Target: Activator of Hsp90 ATPase homologue 1/2-like C-terminal domain-containing protein, from bacteria.

Target sequence: MNHANWSAFTKRIPVKSTVEKIYRAWGTQEGLEKWFLRSAVFITTEKKQRERTSFIQKGDTFTWHWHGYSDSVFEKREVISANGKDQIQFTFSGGCLVTVTALPVGDITICELKQENIPSDDNPNTNLYVGCGEGWTFYLANLKSYLEGGLDLRNKDVTITKVINS

Starting nanobody, numbered sequentially along its chain: QVQLVESGGGVVQPGRSLRLSCAASGFTISSYDMGWYRQAPGKQRELVARIDSDDGSTNYADSVKGRFTISRDNSKNTMYLQMNSLKPEDTAVYYCAAILRLFAFMYLFHWGQGTQVTVSS

Computed backbone of the complex, before any changes:
């Protein structure tokens, strides 16, 4: 098999929303906590906590915590770029790079996510290409639900384990 | 604070052995799948060896089977990679990783900073 096919993927989801609302959903603490993370506190390069509704900036760091998991389950992230309009890039698990772009198309906006630099692993049950691909598919669907006025699809009950939606 | 610190890298001649260590703090390694990955210049980072938290089963890249052994000592919170019969193509930065399975197929990785292994005459 040609391993080049497993080093990157792109996911695209149409959302009946605006570029600005998609950007805000990704680029603020408040936004990320509505559909993705339990805790998305950002620390600036000056070591100060960023306000919950302020846009993130290049060089901000944060530690991810998810619903359904204790604080001992986390990863650190760094914002590589954030243009204030339609594109954010950040570091992700496994040494990967994620780029999110909001693309207007007629009356809708496409949220496009590219993940690259994925480590090779021939076992589909353990590799990040499959695991992150499925994880991002769930969270992008939840983003669409959130922005279109639907339900939050995440499981927030810590007593319910081994399920898709945390 | 979760930390992984690798040690044991260095320069060795082909055919020799090295043992890498990965000391963990801030969490208990027995609760995580643990693994060694490597990255040579210009190449994709690749899985070398993995040990599962559930039953201790191991998995190895084809290129290292029979030569490398992953193990852990839970009492020392430390994972090891015994690398025997080293070849020049094993030259890479080696990273240890603690891997937590979230729901279904999403994984979290905590990485060490890496240790260089160079196999040359």
């Amino acid at each position: 098999m040609n391993h080049a096919n497993w080093s990157a993927f792109t996911k695209r989801i149409p959302v009946k929303s605006t570029v600005e609302k998609i950007y805000r959903a990704w680029g603020t603490q408040e936004g990320l906590e509505k559909w993705f993370l339990r805790s998305a506190v950002f620390i600036t390069t000056e070591k100060k906590q960023r306000e919950r509704t302020s846009f993130i900036q290049k060089g901000d760091t944060f530690t991810w915590h998810w619903h359904g998991y204790s604080d001992s389950v986390f990863e650190k992230r760094e914002v590589i770029s954030a243009n204030g309009k339609d594109q954010i890039q950040f570091t992700f698990s496994g040494g990967c790079l994620v780029t999110v772009t909001a693309l207007p198309v007629g009356d809708i906006t496409i949220c496009e996510l590219k993940q690259e630099n994925i480590p090779s692993d021939d076992n589909p049950n353990t590799n990040l290409y499959v695991g992150c691909g499925e994880g991002w598919t769930f969270y992008l669907a939840n983003l669409k639900s959130y922005l279109e006025g639907g339900l939050d699809l995440r499981n927030k009950d810590v007593t319910i384990t081994k399920v898709i939606n945390s | 604070q979760v930390q992984l610190v690798e040690s044991g890298g260095g320069v060795v001649q082909p055919g020799r052995s090295l043992r890498l260590s990965c000391a963990a703090s801030g969490f208990t390694i027995s609760s995580y799948d643990m693994g060694w990955y490597r990255q040579a210049p210009g190449k994709q980072r690749e899985l070398v060896a993995r040990i599962d938290s559930d039953d201790g089963s191991t998995n190895y890249a084809d290129s290292v089977k029979g030569r490398f052994t992953i193990s852990r000592d839970n009492s020392k919170n430390t994972m090891y990679l015994q690398m025997n019969s080293l070849k020049p193509e094993d030259t890479a930065v080696y990273y240890c990783a603690a891997i937590l399975r979230l729901f279904a197929f999403m994984y979290l990785f905590h990485w060490g900073q890496g240790t260089q292994v160079t196999v040359s005459s």

Every structure and outcome here is a computed prediction, and none has been measured.

Round 1. Is the predicted effect of the binder swaps R101K/F105G/M106F on affinity positive, negative or null?

Result: Positive, and this becomes the running best. All three swaps lie in the CDR3 loop. Methionine 106 touched target F92, G135 and Y139; phenylalanine keeps these and adds F36, W66, C132 and W136, plausibly filling this largely aromatic pocket better. Glycine 105 gives up a backbone hydrogen bond to target G131, while residue 101 stays peripheral. No swap can be credited alone.

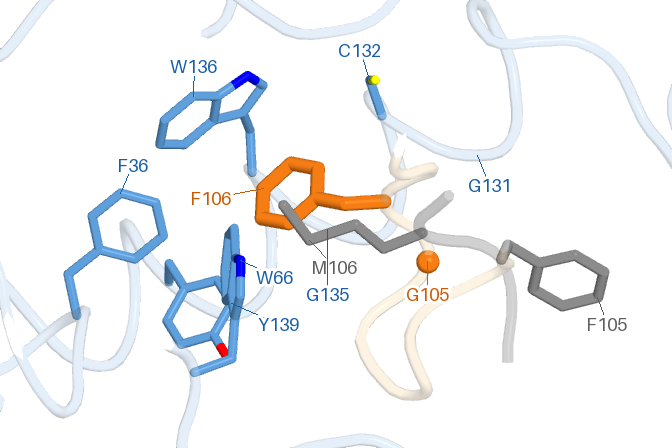
M106F and F105G, with old side chains in gray, new ones in orange and target residues, including F36, W66 and W136, in blue. Here and below, any dashes link polar atoms that lie close in one sampled model; the text follows the consensus of the predictions, so the two can differ.

Round 2. Good or bad for modelled binding: F103E/L108V?

Result: Good, so both swaps carry forward. Glutamate 103 keeps the backbone hydrogen bond to target Y69 but rests against K162 and V163 instead of Y69 and K162. An acid may suit the neighbouring lysine, though no salt bridge appears. Valine 108 touches target V73 and E75, as leucine did. Binder R50 and F109 lose hydrogen bonds, so the contacts do not clearly explain the gain.

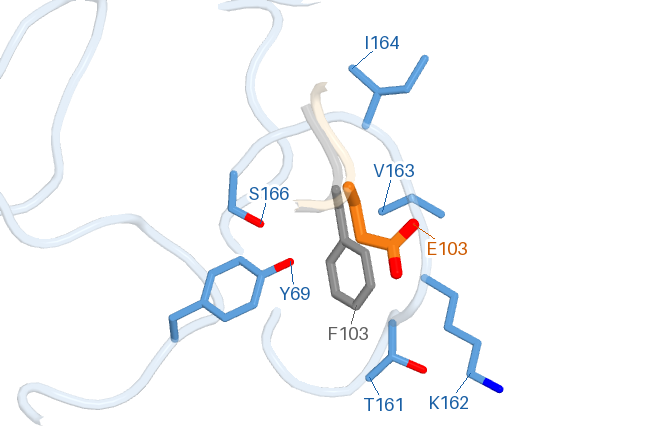
F103E beside target Y69, K162 and V163.

Round 3. Is the R50L/V108I variant expected to bind worse than the running best?

Result: Yes, far worse. In CDR2, leucine 50 meets target T126 just as arginine did. Isoleucine 108 trades target V73 for W66, and binder Y107 moves a hydrogen bond from the backbone of target T126 to P124. These modest changes offer no clear cause for so large a drop.

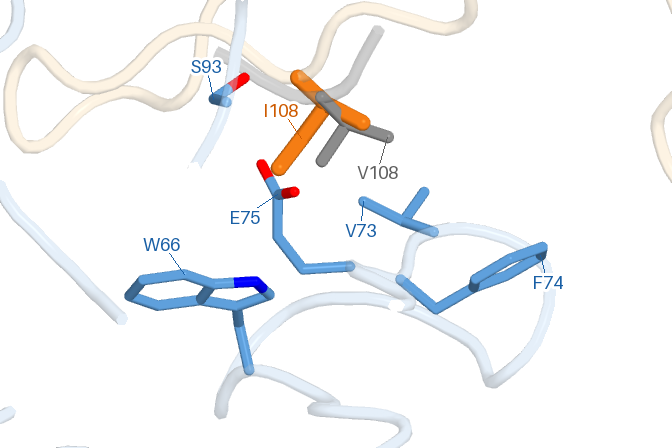
V108I with target W66, V73 and E75.

Round 4. A quick check on E103T/Y107P: predicted gain, loss or wash?

Result: A large loss. Tyrosine 107 lay against target T126 and L128 and hydrogen-bonded to S93 and T126. Proline touches target L128 and G131 but makes neither bond. It lacks a backbone NH and constrains the loop, either of which could hurt. Threonine 103 keeps much the same neighbours as glutamate, although losing the charge may also matter.

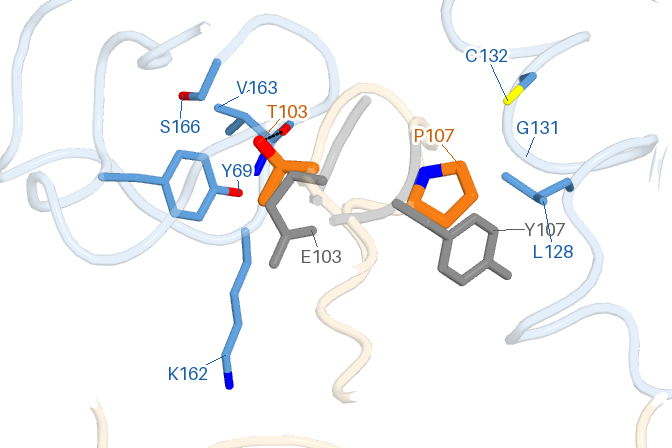
Y107P and E103T with target Y69, L128, G131 and K162.

Round 5. Is the computed effect of E103S/Y107L/F109M on affinity positive, negative or null?

Result: Strongly negative. Leucine 107 still lies along target T126 and L128 but loses the hydrogen bond to the T126 backbone. Serine 103 replaces packing against target K162 and V163 with hydrogen bonds to the V163 and N165 backbones. Methionine 109 leaves target G94 and bonds through its backbone to R77. The new bonds may not make up for removing the aromatic rings and the charge.

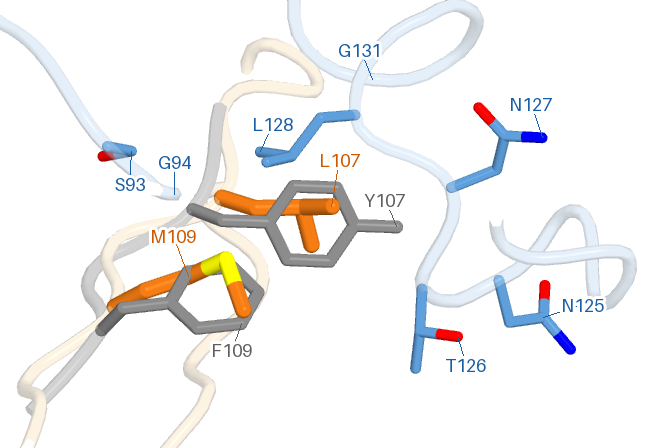
Y107L and F109M near target G94, T126 and L128.

Round 6. Good or bad for predicted binding: L102M?

Result: Very bad. Methionine touches the same target residues as leucine, W66 and Y69, but other contacts slip: binder A104 loses its backbone bond with target G135, F106 leaves target W66, and F109 leaves target G94. Since this swap stands alone, it suggests that leucine's particular shape helps seat the loop, and that hydrophobicity is not enough.

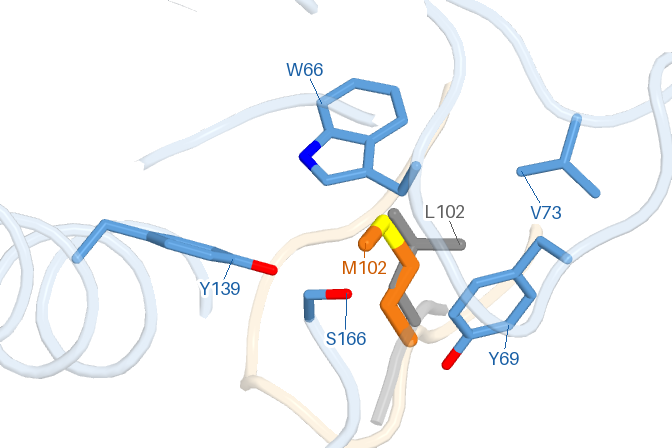
L102M against target W66 and Y69.

Round 7. Should we expect L100V/G105D/F106M to bind worse than the running best?

Result: Yes, much worse, and the pose shifts. Residue 106 leaves the aromatic pocket for target T126, N127 and L128. Aspartate 105 presses on target G135, where glycine only grazed the surface nearby, and valine 100 loses target Y69. Removing the ring while adding a charge beside the pocket may unseat the loop, but the effects cannot be separated.

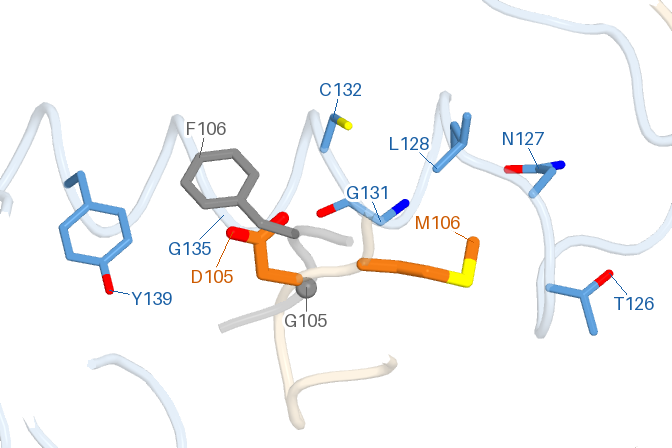
F106M and G105D with target T126, L128 and G135.

Round 8. Gain, loss or wash in the prediction for L102I/F106Y?

Result: A large loss. Leucine 102 sat against target W66 and Y69, and phenylalanine 106 filled the pocket. The variant cannot be placed reliably, so its contacts are unknown. Burying tyrosine's hydroxyl could be costly, as could moving the branch point of residue 102 closer to the backbone.

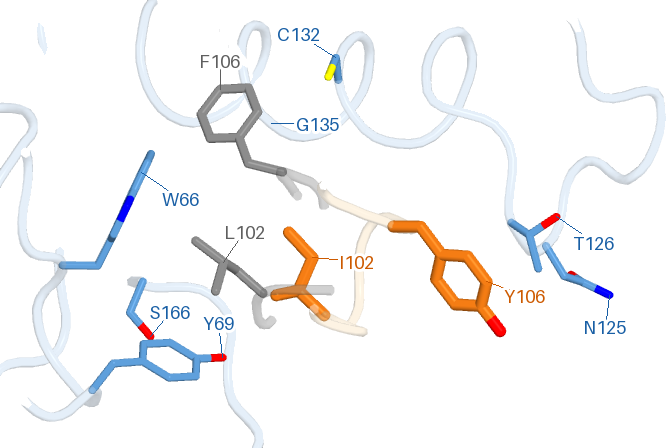
F106Y and L102I laid onto the earlier design's pose, with target W66, Y69, C132 and G135.

Round 9. Is the modelled effect of D33Y on affinity positive, negative or null?

Result: Strongly negative. Aspartate 33, in CDR1, had no stable contact with the target. Tyrosine reaches target N125, but binder A104 and Y107 lose their hydrogen bonds to target G135 and T126, while other contacts form. The bulkier, uncharged residue may disturb how the neighbouring binder surface sits.

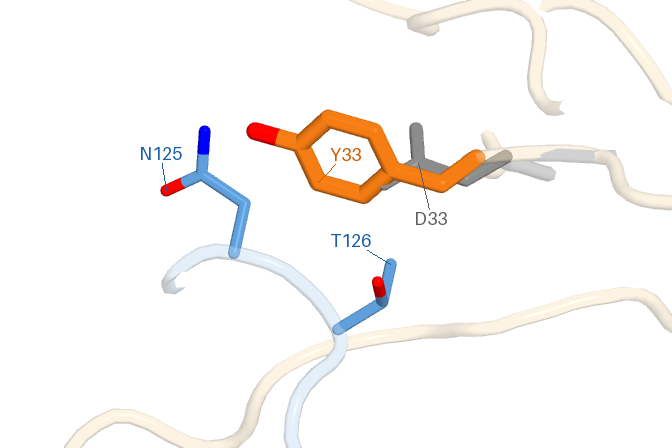
D33Y near target N125 and T126.

Round 10. Good or bad for computed binding: Y107S/F109G/H110W?

Result: Bad. Serine 107 only brushes the surface that tyrosine covered, and glycine 109 gives up packing against target G94 and L128. Hydrogen bonds do appear, from glycine to target E75 and S93 and from tryptophan 110 to target F74, which histidine merely touched. Binder K101 also gains a salt bridge with target E134. The lost aromatic packing may outweigh these additions.

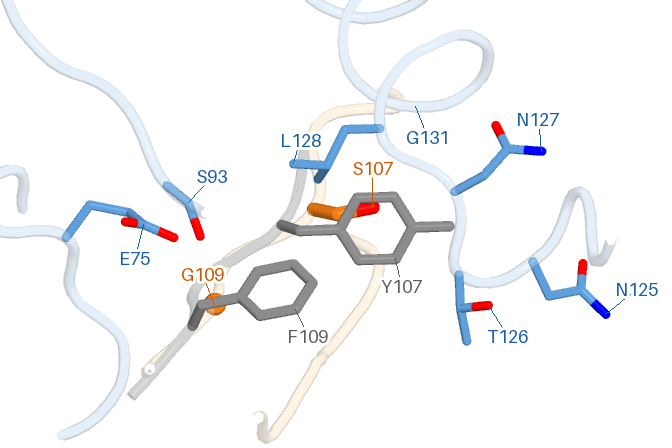
Y107S and F109G with target E75, S93 and L128.

Round 11. Is R50L/L100M/F109Q predicted to bind worse than the running best?

Result: Yes, by a wide margin. Leucine 100 rested on target Y69 and V73, whereas methionine scarcely reaches V73. Glutamine 109 bonds to the backbone of target G94 but puts a polar group beside L128, and leucine 50 adds contact with target N123. Binder F106 also loses target W66. Poorer hydrophobic packing along CDR3 is one possible cause.

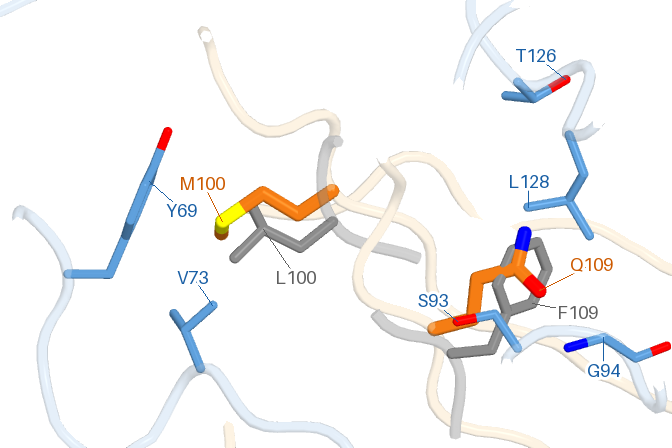
F109Q and L100M with target Y69, V73, G94 and L128.

Round 12. A quick check on L100F/F106L/V108I: computed gain, loss or wash?

Result: A wash, so the running best stays. Leucine 106 keeps the pocket contacts except target W66 and adds a backbone bond with G131. Isoleucine 108 now touches target W66, while phenylalanine 100 retains target Y69 and V73. The pocket seems to accept a nonaromatic hydrophobe, though the companion swaps may be compensating.

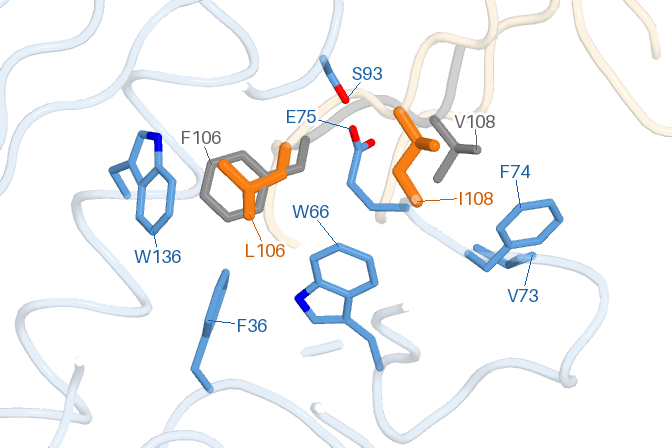
F106L and V108I among target F36, W66, F74 and W136.

Round 13. Is the expected effect of A104S on affinity positive, negative or null?

Result: Positive, and the swap joins the running best. Serine keeps alanine's backbone hydrogen bond with target G135 but no longer leans on Y139. The gain belongs to this swap alone, yet no new contact accounts for it. A small polar side chain may simply suit this part of the loop.

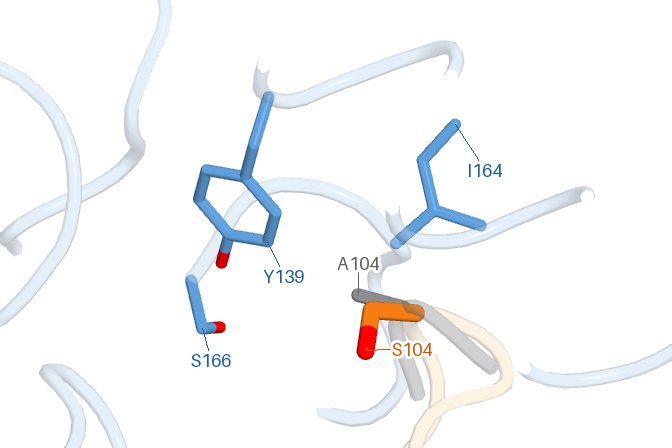
A104S near target Y139, I164 and S166.

Round 14. Good or bad for modelled binding: S104N/V108Y?

Result: Very bad. Asparagine 104 touches and hydrogen-bonds to target Y139 but forfeits the backbone bond with G135. Tyrosine 108 keeps valine's contacts with target V73 and F74, adding E75 and a bond to the F74 backbone. Both side chains are larger, and they may gain their contacts at the expense of the loop's fit.

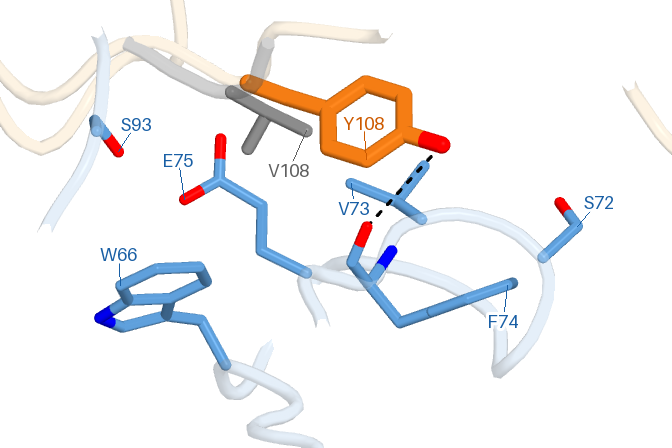
V108Y beside target V73, F74 and E75.

Round 15. Would L100F/Y107I/V108L be expected to bind worse than the running best?

Result: Yes, worse. Phenylalanine 100 adds target Y69 and leucine 108 adds target W66, but isoleucine 107 lacks tyrosine's hydrogen bond to target T126. The framework also loosens: binder Y37 and R45 leave target P119, and binder L47 loses its backbone bond with target S120. Since L100F was tolerated in round 12, suspicion falls more on Y107I, without proof.

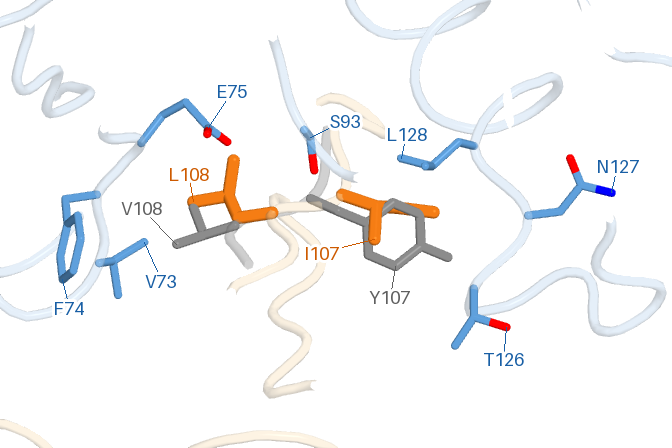
Y107I and V108L with target V73, F74, T126 and L128.

Round 16. Predicted gain, loss or wash for D33Y, now on the design carrying S104?

Result: A large loss. This time tyrosine, like aspartate, makes no lasting target contact. Binder R50 gains a salt bridge with target D121 and a hydrogen bond to T126, but framework residues Y37, Q44 and R45 lose packing against target P119 and S120. Together with round 9, this points to an indirect cost.

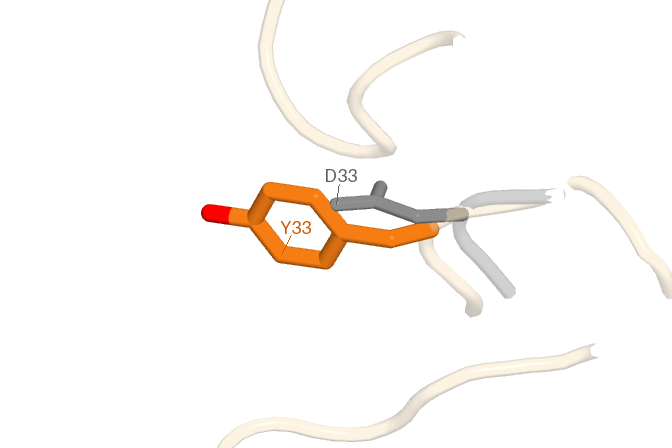
D33Y, with no target residue close enough to be drawn.

Round 17. Is the predicted effect of R50H/E103Y/F106D on affinity positive, negative or null?

Result: Strongly negative. No dependable pose emerges, so new contacts cannot be read. Previously, arginine 50 touched target T126, glutamate 103 lay by target K162, and phenylalanine 106 occupied the pocket. Putting a charged aspartate into that hydrophobic site is the likeliest problem, though the other swaps may contribute.

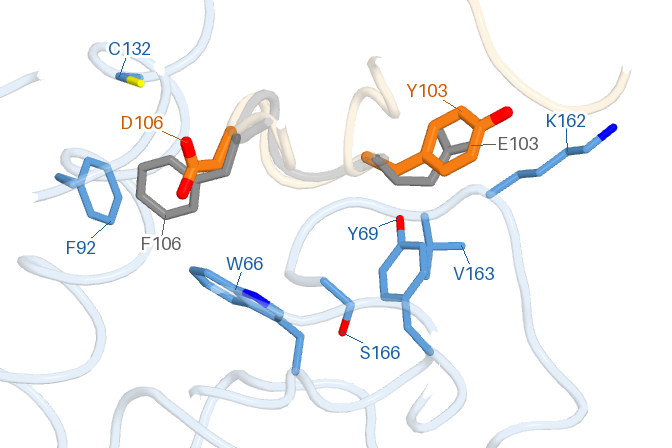
F106D and E103Y with target W66, Y69, F92 and K162.

Round 18. Good or bad for computed binding: L102G/V108I?

Result: Very bad. Glycine 102 loses leucine's hold on target W66 and Y69, and binder E103 and S104 lose their backbone bonds to target Y69 and G135. Isoleucine 108 exchanges target F74 for W66. As in round 6, the pattern suggests that leucine 102 supports the residues that follow it.

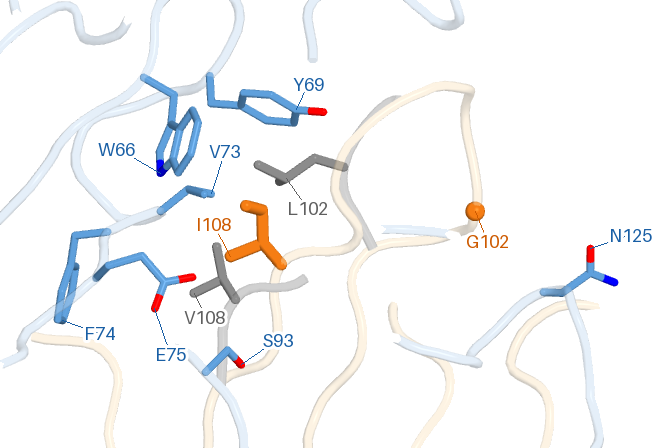
V108I and L102G with target W66, Y69 and V73.

The overall best is the round 13 design, which carries R101K/F103E/A104S/F105G/M106F/L108V. It is predicted to bind far better than the starting nanobody, and its modelled interface is moderately confident.

Final sequence: QVQLVESGGGVVQPGRSLRLSCAASGFTISSYDMGWYRQAPGKQRELVARIDSDDGSTNYADSVKGRFTISRDNSKNTMYLQMNSLKPEDTAVYYCAAILKLESGFYVFHWGQGTQVTVSS

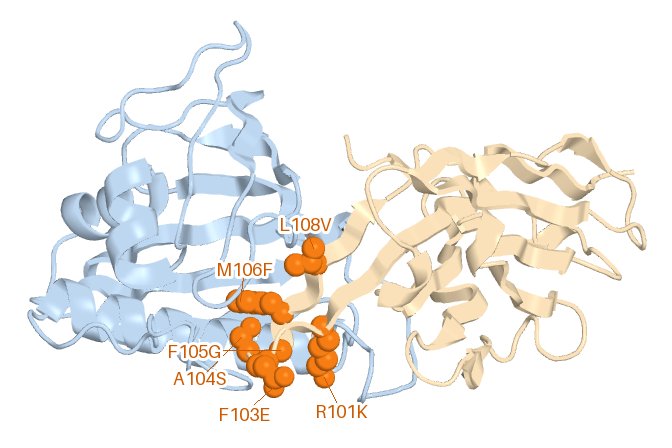
The whole final complex, with the target in pale blue, the binder in pale orange and side chains that differ from the start as orange spheres.

What does this target want from a binder? The predictions favor a closely fitted, hydrophobic CDR3. Binder position 106 fills the pocket lined by target F36, F92, W136 and Y139, with phenylalanine in the best design and leucine tolerated in one combination. Position 102 favors leucine against target W66 and Y69. Tyrosine 107 and phenylalanine 109 cover the patch around target L128, and every variant replacing either fares worse, though always alongside other swaps.

Around that core, the predictions favor a small serine at binder position 104 and hydrophobic residues at 100 and 108 beside target V73. Glutamate 103 and glycine 105 belong to improved designs but are never tested alone. Framework residues Y37, Q44, R45 and L47 hold the target loop from I118 to D121, and binder D33 and, less certainly, R50 appear worth keeping. The predictions argue against tyrosine at 33 and methionine at 102 and, on the evidence of combined swaps, against polar groups at 106 or extra bulk at 104 and 108 together.